Reading mutations in a nanobody against phosphoribosyl-AMP cyclohydrolase

The target, phosphoribosyl-AMP cyclohydrolase: MALDPELTAQLKRNDDGLFAAVAQERSTGQVLMVAWMDDAALERTLATRRATYYSRSRQEYWVKGETSGHTQYVHDARLDCDGDTILLVVDQVGAACHTGNHSCFDTPSLSFEIDDGQTREEQAQARPGAAGAASS

The starting nanobody, numbered sequentially along its chain: EVQLVESGGGLVKPGGSLRLSCAASGFTVGDDSMAWFRQAPGKEREFVSKIRKYGYTSYADSVKGRFTISRDNAKNSLYLQMNSLRAEDTAVYYCARYQFTPRSVTYIWGQGTLVTVSS

Computed backbone of the complex, before any changes:
């Protein structure tokens, strides 16, 4: 079944005919992964409720969990306000990430220059000896 | 019944050109994502080129600028124009169509056509 013409008109595709898709776990609200779709992948996803993506590196379509059993059943799909990203609200079986993690964002936090809730001025005054401690 | 039949393979000298054809039956070529793959002896089947819905094309790095994928809806056929052929292009070339099922994406393959690039 072809996509709704109104949806097709709103989609903004990059030069390769692709747009982003974000999978969010329905039960927790956790962002699980980001992947790519084209119109055919989205058509299939909406027709089957099975998250279907496009791999740029392999030049292949894939249904999430087809081989691993770590499937994504799609309860809801929404286009973002700019029209270049699809949100999929899913029930995730097992790990979403090929690393075995439930989420691809189950990784160490990036470092910030200042602590949460402080200004740069406040942070500088709180760490008067930090640079001296790193010296050997 | 979906069928893909490749033709146009043969022996060609380095630097030469060859045009492969893939005749499709049981579906209309113009709407489907279709691809060419190749397999050299002792190697895994590798991606060569793809044409997708709305005419988006892509190519393996090794063939960019030398090969051109196209389709002709009137003849229900997919083509691969191969220019500036090299010995490493020697392989059996396969036409392929993606097939979406409720739980998977698979390929339907043709029988293949042999391309030999040799002096």

Every structure and every effect on binding below comes from computation, not from an experiment.

Problem: In the binder's CDR3 loop, Tyr98 hydrogen-bonds to the target's Gln59 backbone and lies against Glu60 and Tyr61, while Arg103 sits near target Arg50. Assume phenylalanine in place of Tyr98 and tyrosine in place of Arg103. Is binding predicted to drop?

Solution: No, it is predicted to stay level, and the starting design stands. Phe98 keeps the packing but not the hydrogen bond, Tyr103 only grazes the target, and binder Ser33 loses its bond to target Tyr61. Relief from charge repulsion may offset these losses.

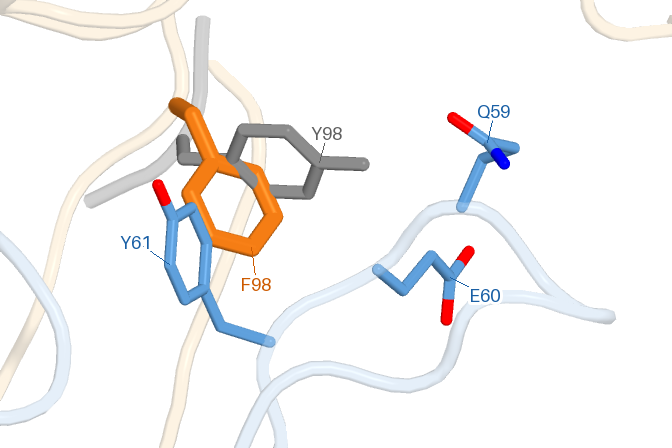
Phenylalanine (orange) in place of Tyr98 (gray), with target Gln59, Glu60 and Tyr61 (blue). Dashes in these pictures mark polar contacts in a single prediction; the text follows the consensus of the predictions, so the two can differ.

Problem: In CDR2, Lys50 hydrogen-bonds to target Tyr54 and the Gln59 backbone. Binder Arg52 forms a salt bridge with target Asp38, bonds to the Asp16 backbone and rests on Tyr54. Would I regret ordering histidine in place of Lys50 with asparagine in place of Arg52?

Solution: Probably; predicted binding gets worse. The mutant cannot be placed reliably on the target, so its contacts are unknown. The shorter side chains may fail to reach their partners.

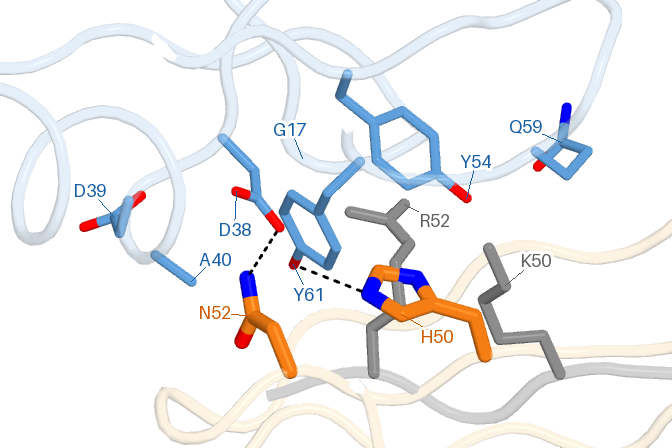
Histidine in place of Lys50 and asparagine in place of Arg52, with target Asp38, Tyr54 and Gln59.

Problem: In CDR3, Phe100 lies against target Arg44 and Tyr61, and the backbone of binder Thr101 bonds to that arginine. Identify the impact of glutamate in place of Phe100 with arginine in place of Thr101.

Solution: Predicted binding strength decreases sharply. No trustworthy bound arrangement emerges. Trading a packed ring for a charge is plausibly costly, though either mutation could be responsible.

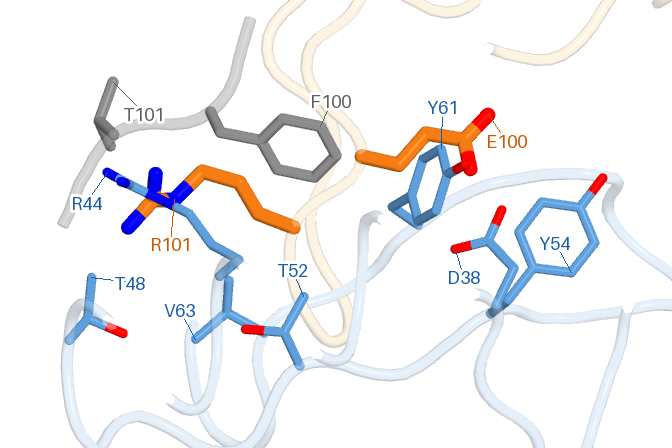
Glutamate in place of Phe100 and arginine in place of Thr101, overlaid on the earlier pose with target Arg44 and Tyr61.

Problem: Val105 in CDR3 nestles against target Tyr61 and Trp62, and its backbone bonds to Glu66. Does the binder bind better with threonine in place of Val105?

Solution: No, the prediction is about the same, so valine stays. Threonine, similar in shape, keeps the packing and bonds to the target's Tyr61 backbone. Hydrogen bonds to target Glu66, Gln59 and Arg44 disappear, perhaps cancelling that gain.

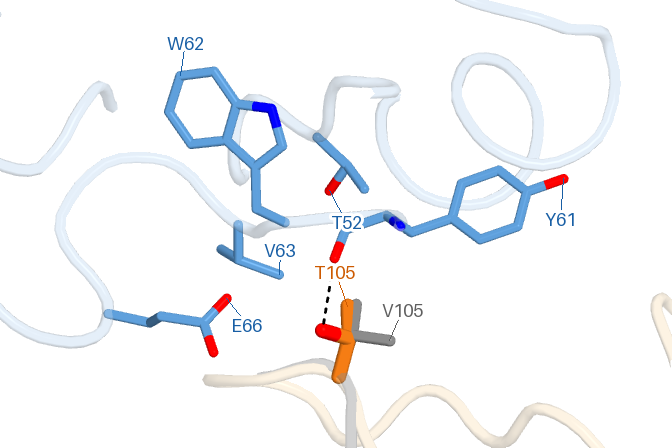
Threonine in place of Val105, with target Tyr61, Trp62 and Glu66.

Problem: Tyr56 in CDR2 covers Asp16 and Gly17 in a target loop. Assume glutamine is introduced in place of Tyr56. Is binding predicted to drop?

Solution: Yes, it is predicted to drop. The mutant's placement is too uncertain to reveal contacts. A broad ring probably suits the exposed backbone around a glycine better than a flexible amide does.

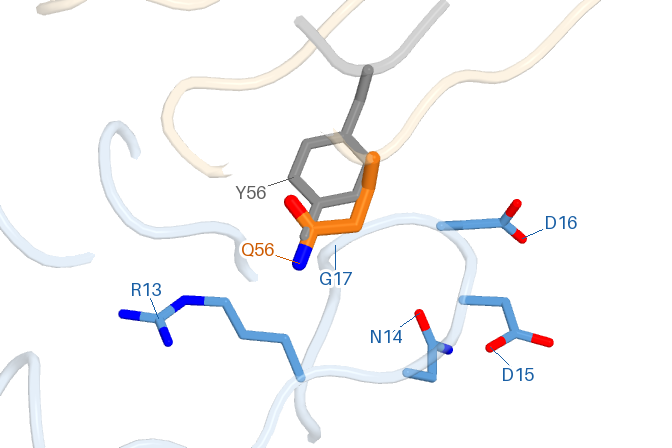
Glutamine in place of Tyr56, with the target loop from Arg13 to Gly17.

Problem: Tyr107 in CDR3 only brushes target Glu60. Is lysine in place of Tyr107 something I'd regret ordering?

Solution: No, it improves predicted binding, and this mutant becomes the best design so far. Lys107 forms a salt bridge with target Glu60, and binder Tyr98 shifts its hydrogen bond from target Gln59 to that glutamate. Turning a marginal contact into a charge pair likely explains the gain.

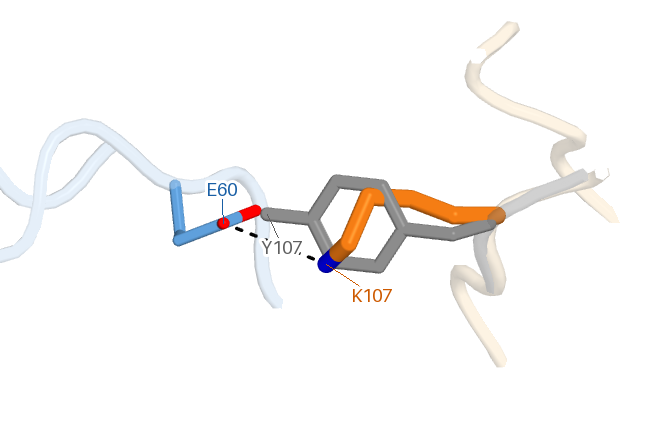
Lysine in place of Tyr107, with target Glu60.

Problem: Lys53 in CDR2 forms a salt bridge with Glu43 on a target helix. Identify the impact of arginine in place of Lys53.

Solution: Computed binding strength increases, and the mutation is carried forward. Arginine keeps the bridge, while binder Tyr54 trades its contacts with target Glu43 for a hydrogen bond to Asp39. Binder Lys50 gains a bridge to target Glu60, and binder Pro102 a backbone bond to target Arg44. The benefit may lie in these surrounding adjustments.

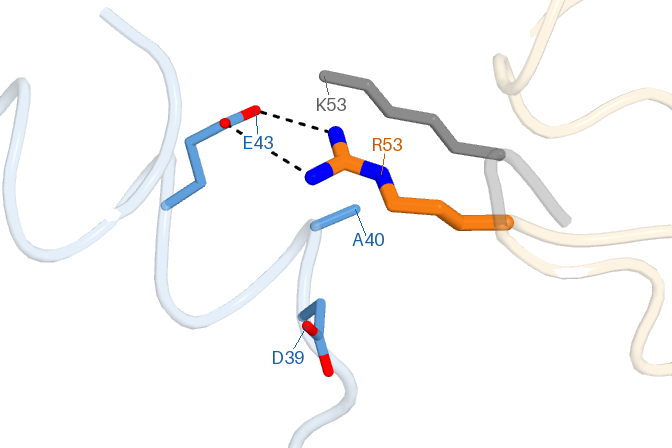
Arginine in place of Lys53, with target Asp39, Ala40 and Glu43.

Problem: Lys50 in CDR2 now engages target Tyr54, Gln59 and Glu60, and the backbone of Pro102 in CDR3 bonds to target Arg44. Does the binder bind better with asparagine in place of Lys50 and threonine in place of Pro102?

Solution: Yes, it is predicted to, and both mutations join the best design so far. Asn50 keeps only the bond to target Tyr54, and Thr102 makes little contact. Elsewhere, binder Ser33 and Tyr56 gain packing on target Tyr61 and Arg13, respectively, and binder Tyr98 returns its bond to target Gln59. The loops may settle better, but neither mutation can be credited alone.

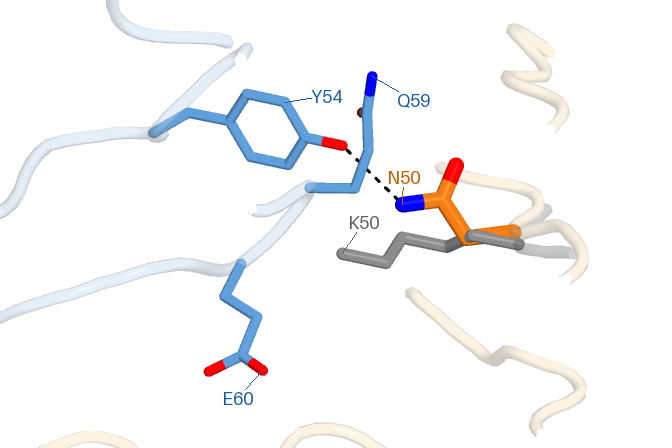
Asparagine in place of Lys50, with target Tyr54, Gln59 and Glu60.

Problem: Ser58 in CDR2 hydrogen-bonds to target Gln59, and binder Phe100 still contacts target Arg44 and Tyr61. Assume threonine in place of Ser58 and alanine in place of Phe100. Is binding predicted to drop?

Solution: Yes, it is predicted to fall below the best design so far. Thr58 touches Gln59 without bonding, Ala100 reaches only Arg44, and binder Val105 loses target Trp62 and Glu66. Both the missing ring and the missing hydrogen bond could contribute.

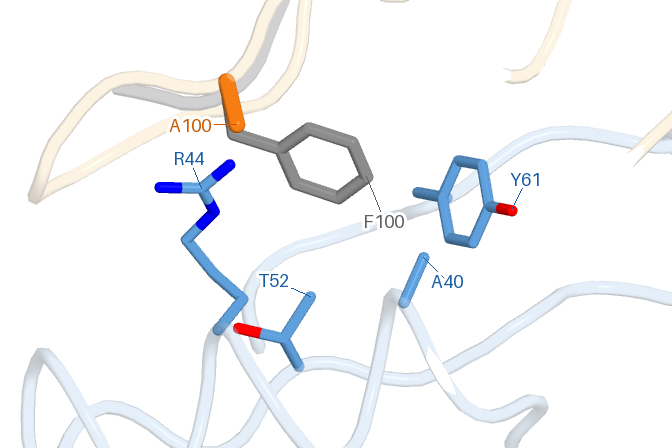
Alanine in place of Phe100, with target Arg44 and Tyr61.

Problem: Binder Phe100 and Val105 both lean on target Tyr61, with the former also on Arg44 and the latter on Trp62. Would I regret ordering glycine in place of Phe100 with leucine in place of Val105?

Solution: Probably; modelled binding gets worse. Leu105 spreads across target Arg44, Tyr61, Trp62 and Val63 but lacks the backbone bond to Glu66, and Gly100 makes no lasting contact. Leucine's extra reach apparently cannot make up for a missing ring and a potentially floppier loop.

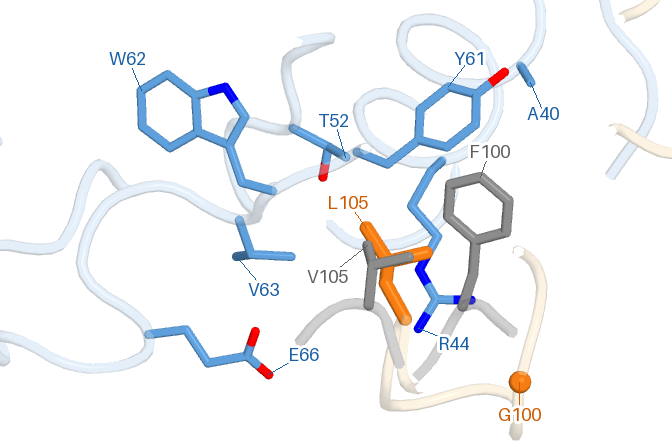
Glycine in place of Phe100 and leucine in place of Val105, with target Arg44, Tyr61 and Trp62.

Problem: Binder Tyr98 contacts target Gln59 and Tyr61, and binder Val105 contacts target Tyr61, Trp62 and Glu66. Identify the impact of lysine in place of Tyr98 with tryptophan in place of Val105.

Solution: Predicted binding strength decreases greatly. Lys98 merely skims target Glu60, Trp105 rests only on target Trp62, and binder Ser33 loses its bond to target Tyr61. Stripping partners from that tyrosine is the likely cause.

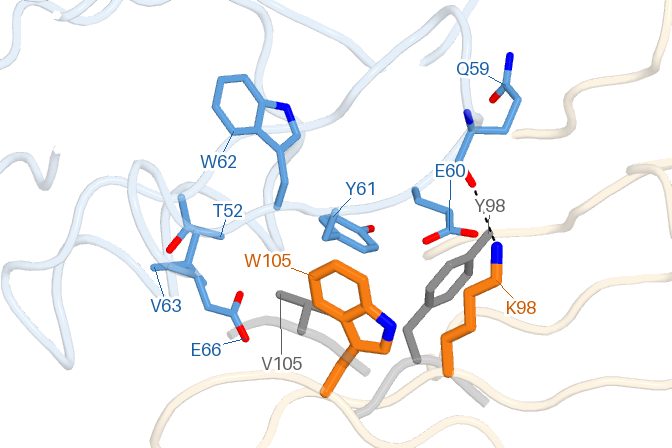
Lysine in place of Tyr98 and tryptophan in place of Val105, with target Glu60, Tyr61 and Trp62.

Problem: Ser33 in CDR1 touches and hydrogen-bonds to target Tyr61. Does the binder bind better with threonine in place of Ser33?

Solution: No, predicted binding is about the same, so serine stays. Thr33 preserves both interactions, presumably because it retains a hydroxyl and its extra methyl group finds room.

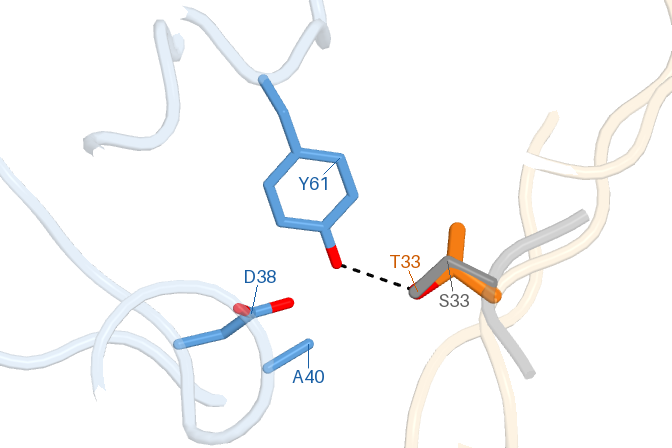
Threonine in place of Ser33, with target Asp38, Ala40 and Tyr61.

Problem: Arg103 in CDR3 remains close to another positive charge, target Arg50. Assume aspartate is introduced in place of Arg103. Is binding predicted to drop?

Solution: No, it is predicted to stay level, and the mutation is not kept. Asp103 forms a salt bridge with Arg50, so the contacts do not explain the lack of gain. Surrounding water may screen these charges.

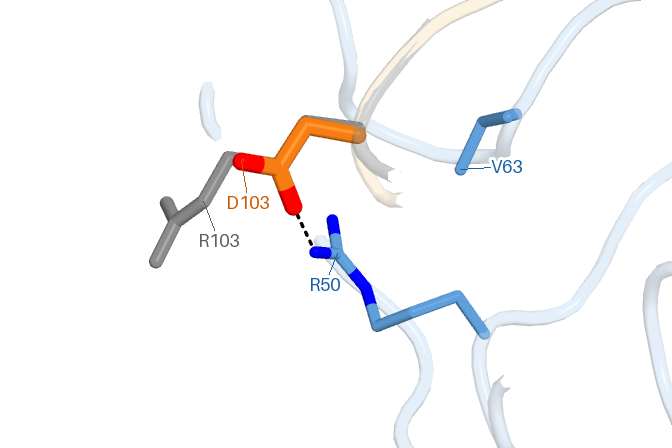
Aspartate in place of Arg103, with target Arg50 and Val63.

Problem: Leucine in place of Arg103 removes the binder's charge beside target Arg50 altogether. Is it something I'd regret ordering?

Solution: Not really; predicted binding is essentially unchanged, and arginine stays. Leu103 rests against Arg50. With positive, negative and nonpolar side chains faring alike, this position seems to contribute little.

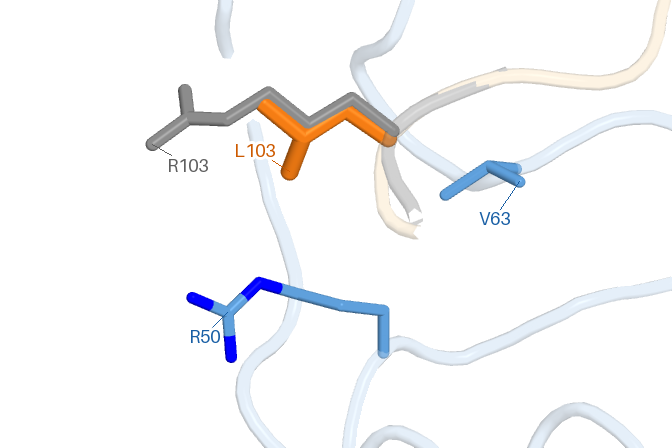
Leucine in place of Arg103, with target Arg50 and Val63.

Problem: Binder Ser33 still hydrogen-bonds to target Tyr61. Identify the impact of isoleucine in place of Ser33.

Solution: Computed binding strength decreases. Ile33 touches Tyr61 but has no hydroxyl to bond with it. Binder Tyr54 also loses its bond to target Asp39, and binder Val105 loses target Trp62 and Glu66, suggesting that the added bulk disturbs neighboring loops.

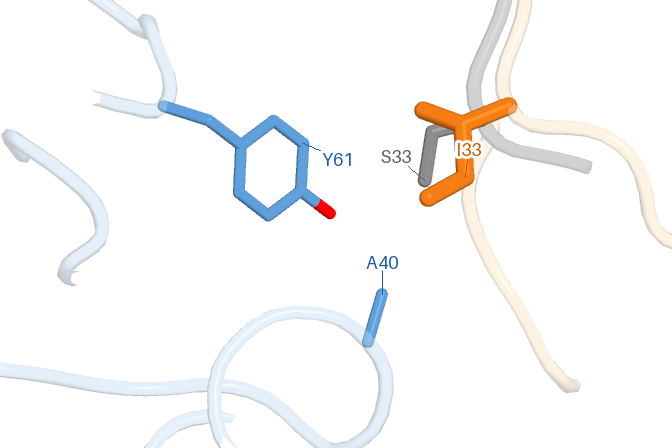
Isoleucine in place of Ser33, with target Ala40 and Tyr61.

Problem: In CDR2, Arg52 and Arg53 form salt bridges with target Asp38 and Glu43, respectively. Does the binder bind better with asparagine in place of Arg52 and glutamate in place of Arg53?

Solution: No, predicted binding is far worse, and the binder shifts on the target. Asn52 manages only a hydrogen bond to Asp38, while Glu53 pairs with target Arg44 but sits near the negative Glu43. Binder Tyr56 slips off target Asp15 and Asp16. This acidic patch appears to need positive partners.

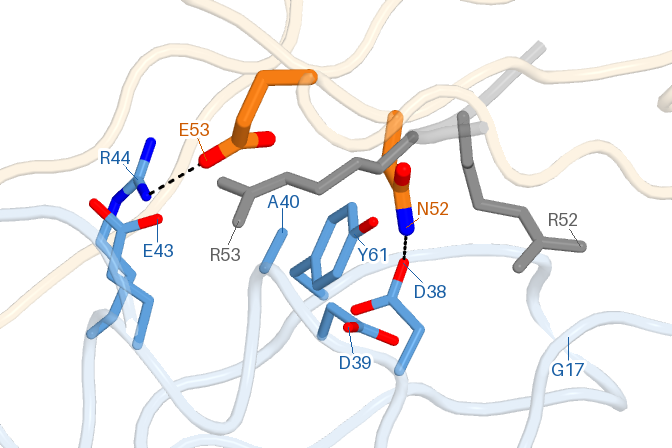
Asparagine in place of Arg52 and glutamate in place of Arg53, with target Asp38, Glu43 and Arg44.

Problem: Assume tryptophan is introduced in place of Ser33, the small CDR1 partner of target Tyr61. Is binding predicted to drop?

Solution: Yes, it is predicted to drop. Trp33 lies against Tyr61 but bonds to the target's Gln59 backbone instead. Binder Tyr98 moves its own bond from there to the Tyr61 backbone, and binder Tyr56 loses target Arg13. As with isoleucine, a larger side chain without the hydroxyl seems to fit less well.

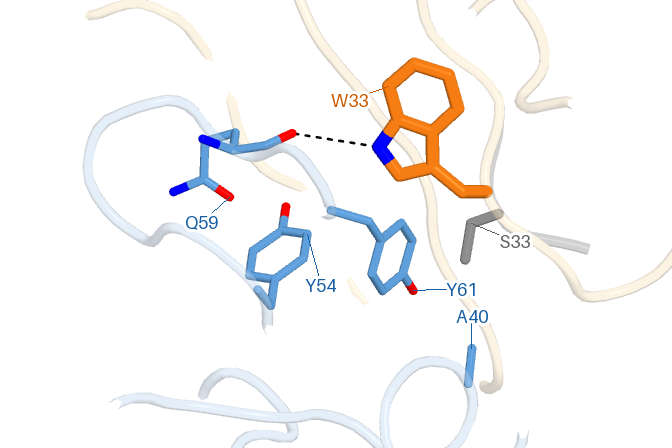
Tryptophan in place of Ser33, with target Tyr54, Gln59 and Tyr61.

The best design overall carries asparagine in place of Lys50, arginine in place of Lys53, threonine in place of Pro102 and lysine in place of Tyr107. It is predicted to bind far better than the start, with a confidently modelled interface.

Its sequence: EVQLVESGGGLVKPGGSLRLSCAASGFTVGDDSMAWFRQAPGKEREFVSNIRRYGYTSYADSVKGRFTISRDNAKNSLYLQMNSLRAEDTAVYYCARYQFTTRSVTKIWGQGTLVTVSS

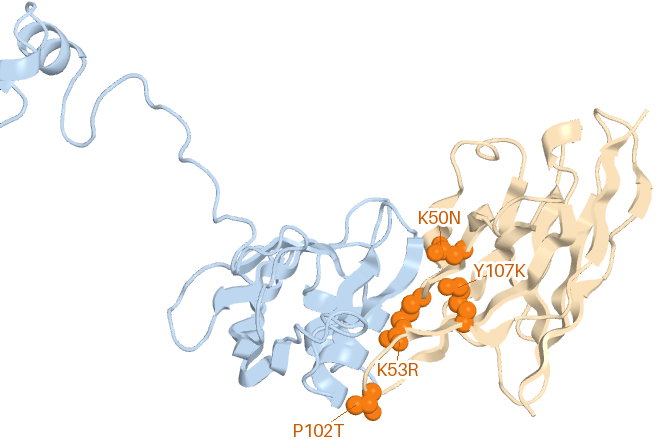
The final complex, with the target pale blue, the binder pale orange and the side chains that differ from the start as orange spheres.

Against this target, the predictions favor surrounding its Tyr61 with aromatic rings at binder positions 98 and 100, a compact valine or threonine at 105, and a small hydroxyl side chain at 33. They also favor positive charges at binder positions 52, 53 and 107, facing target Asp38, Glu43 and Glu60, with arginine preferred to lysine at 53. Tyrosine at 56 suits the target loop around Gly17. Binder Asn50 and Thr102 are supported only as a pair, while position 103 tolerates varied chemistry.

The predictions disfavor bulk at 33, loss of the ring at 56, and combinations that remove the ring at 98 or 100 or the positive charges at 52 and 53. A new contact counts for little when it comes at the expense of the aromatic packing or these charge pairs.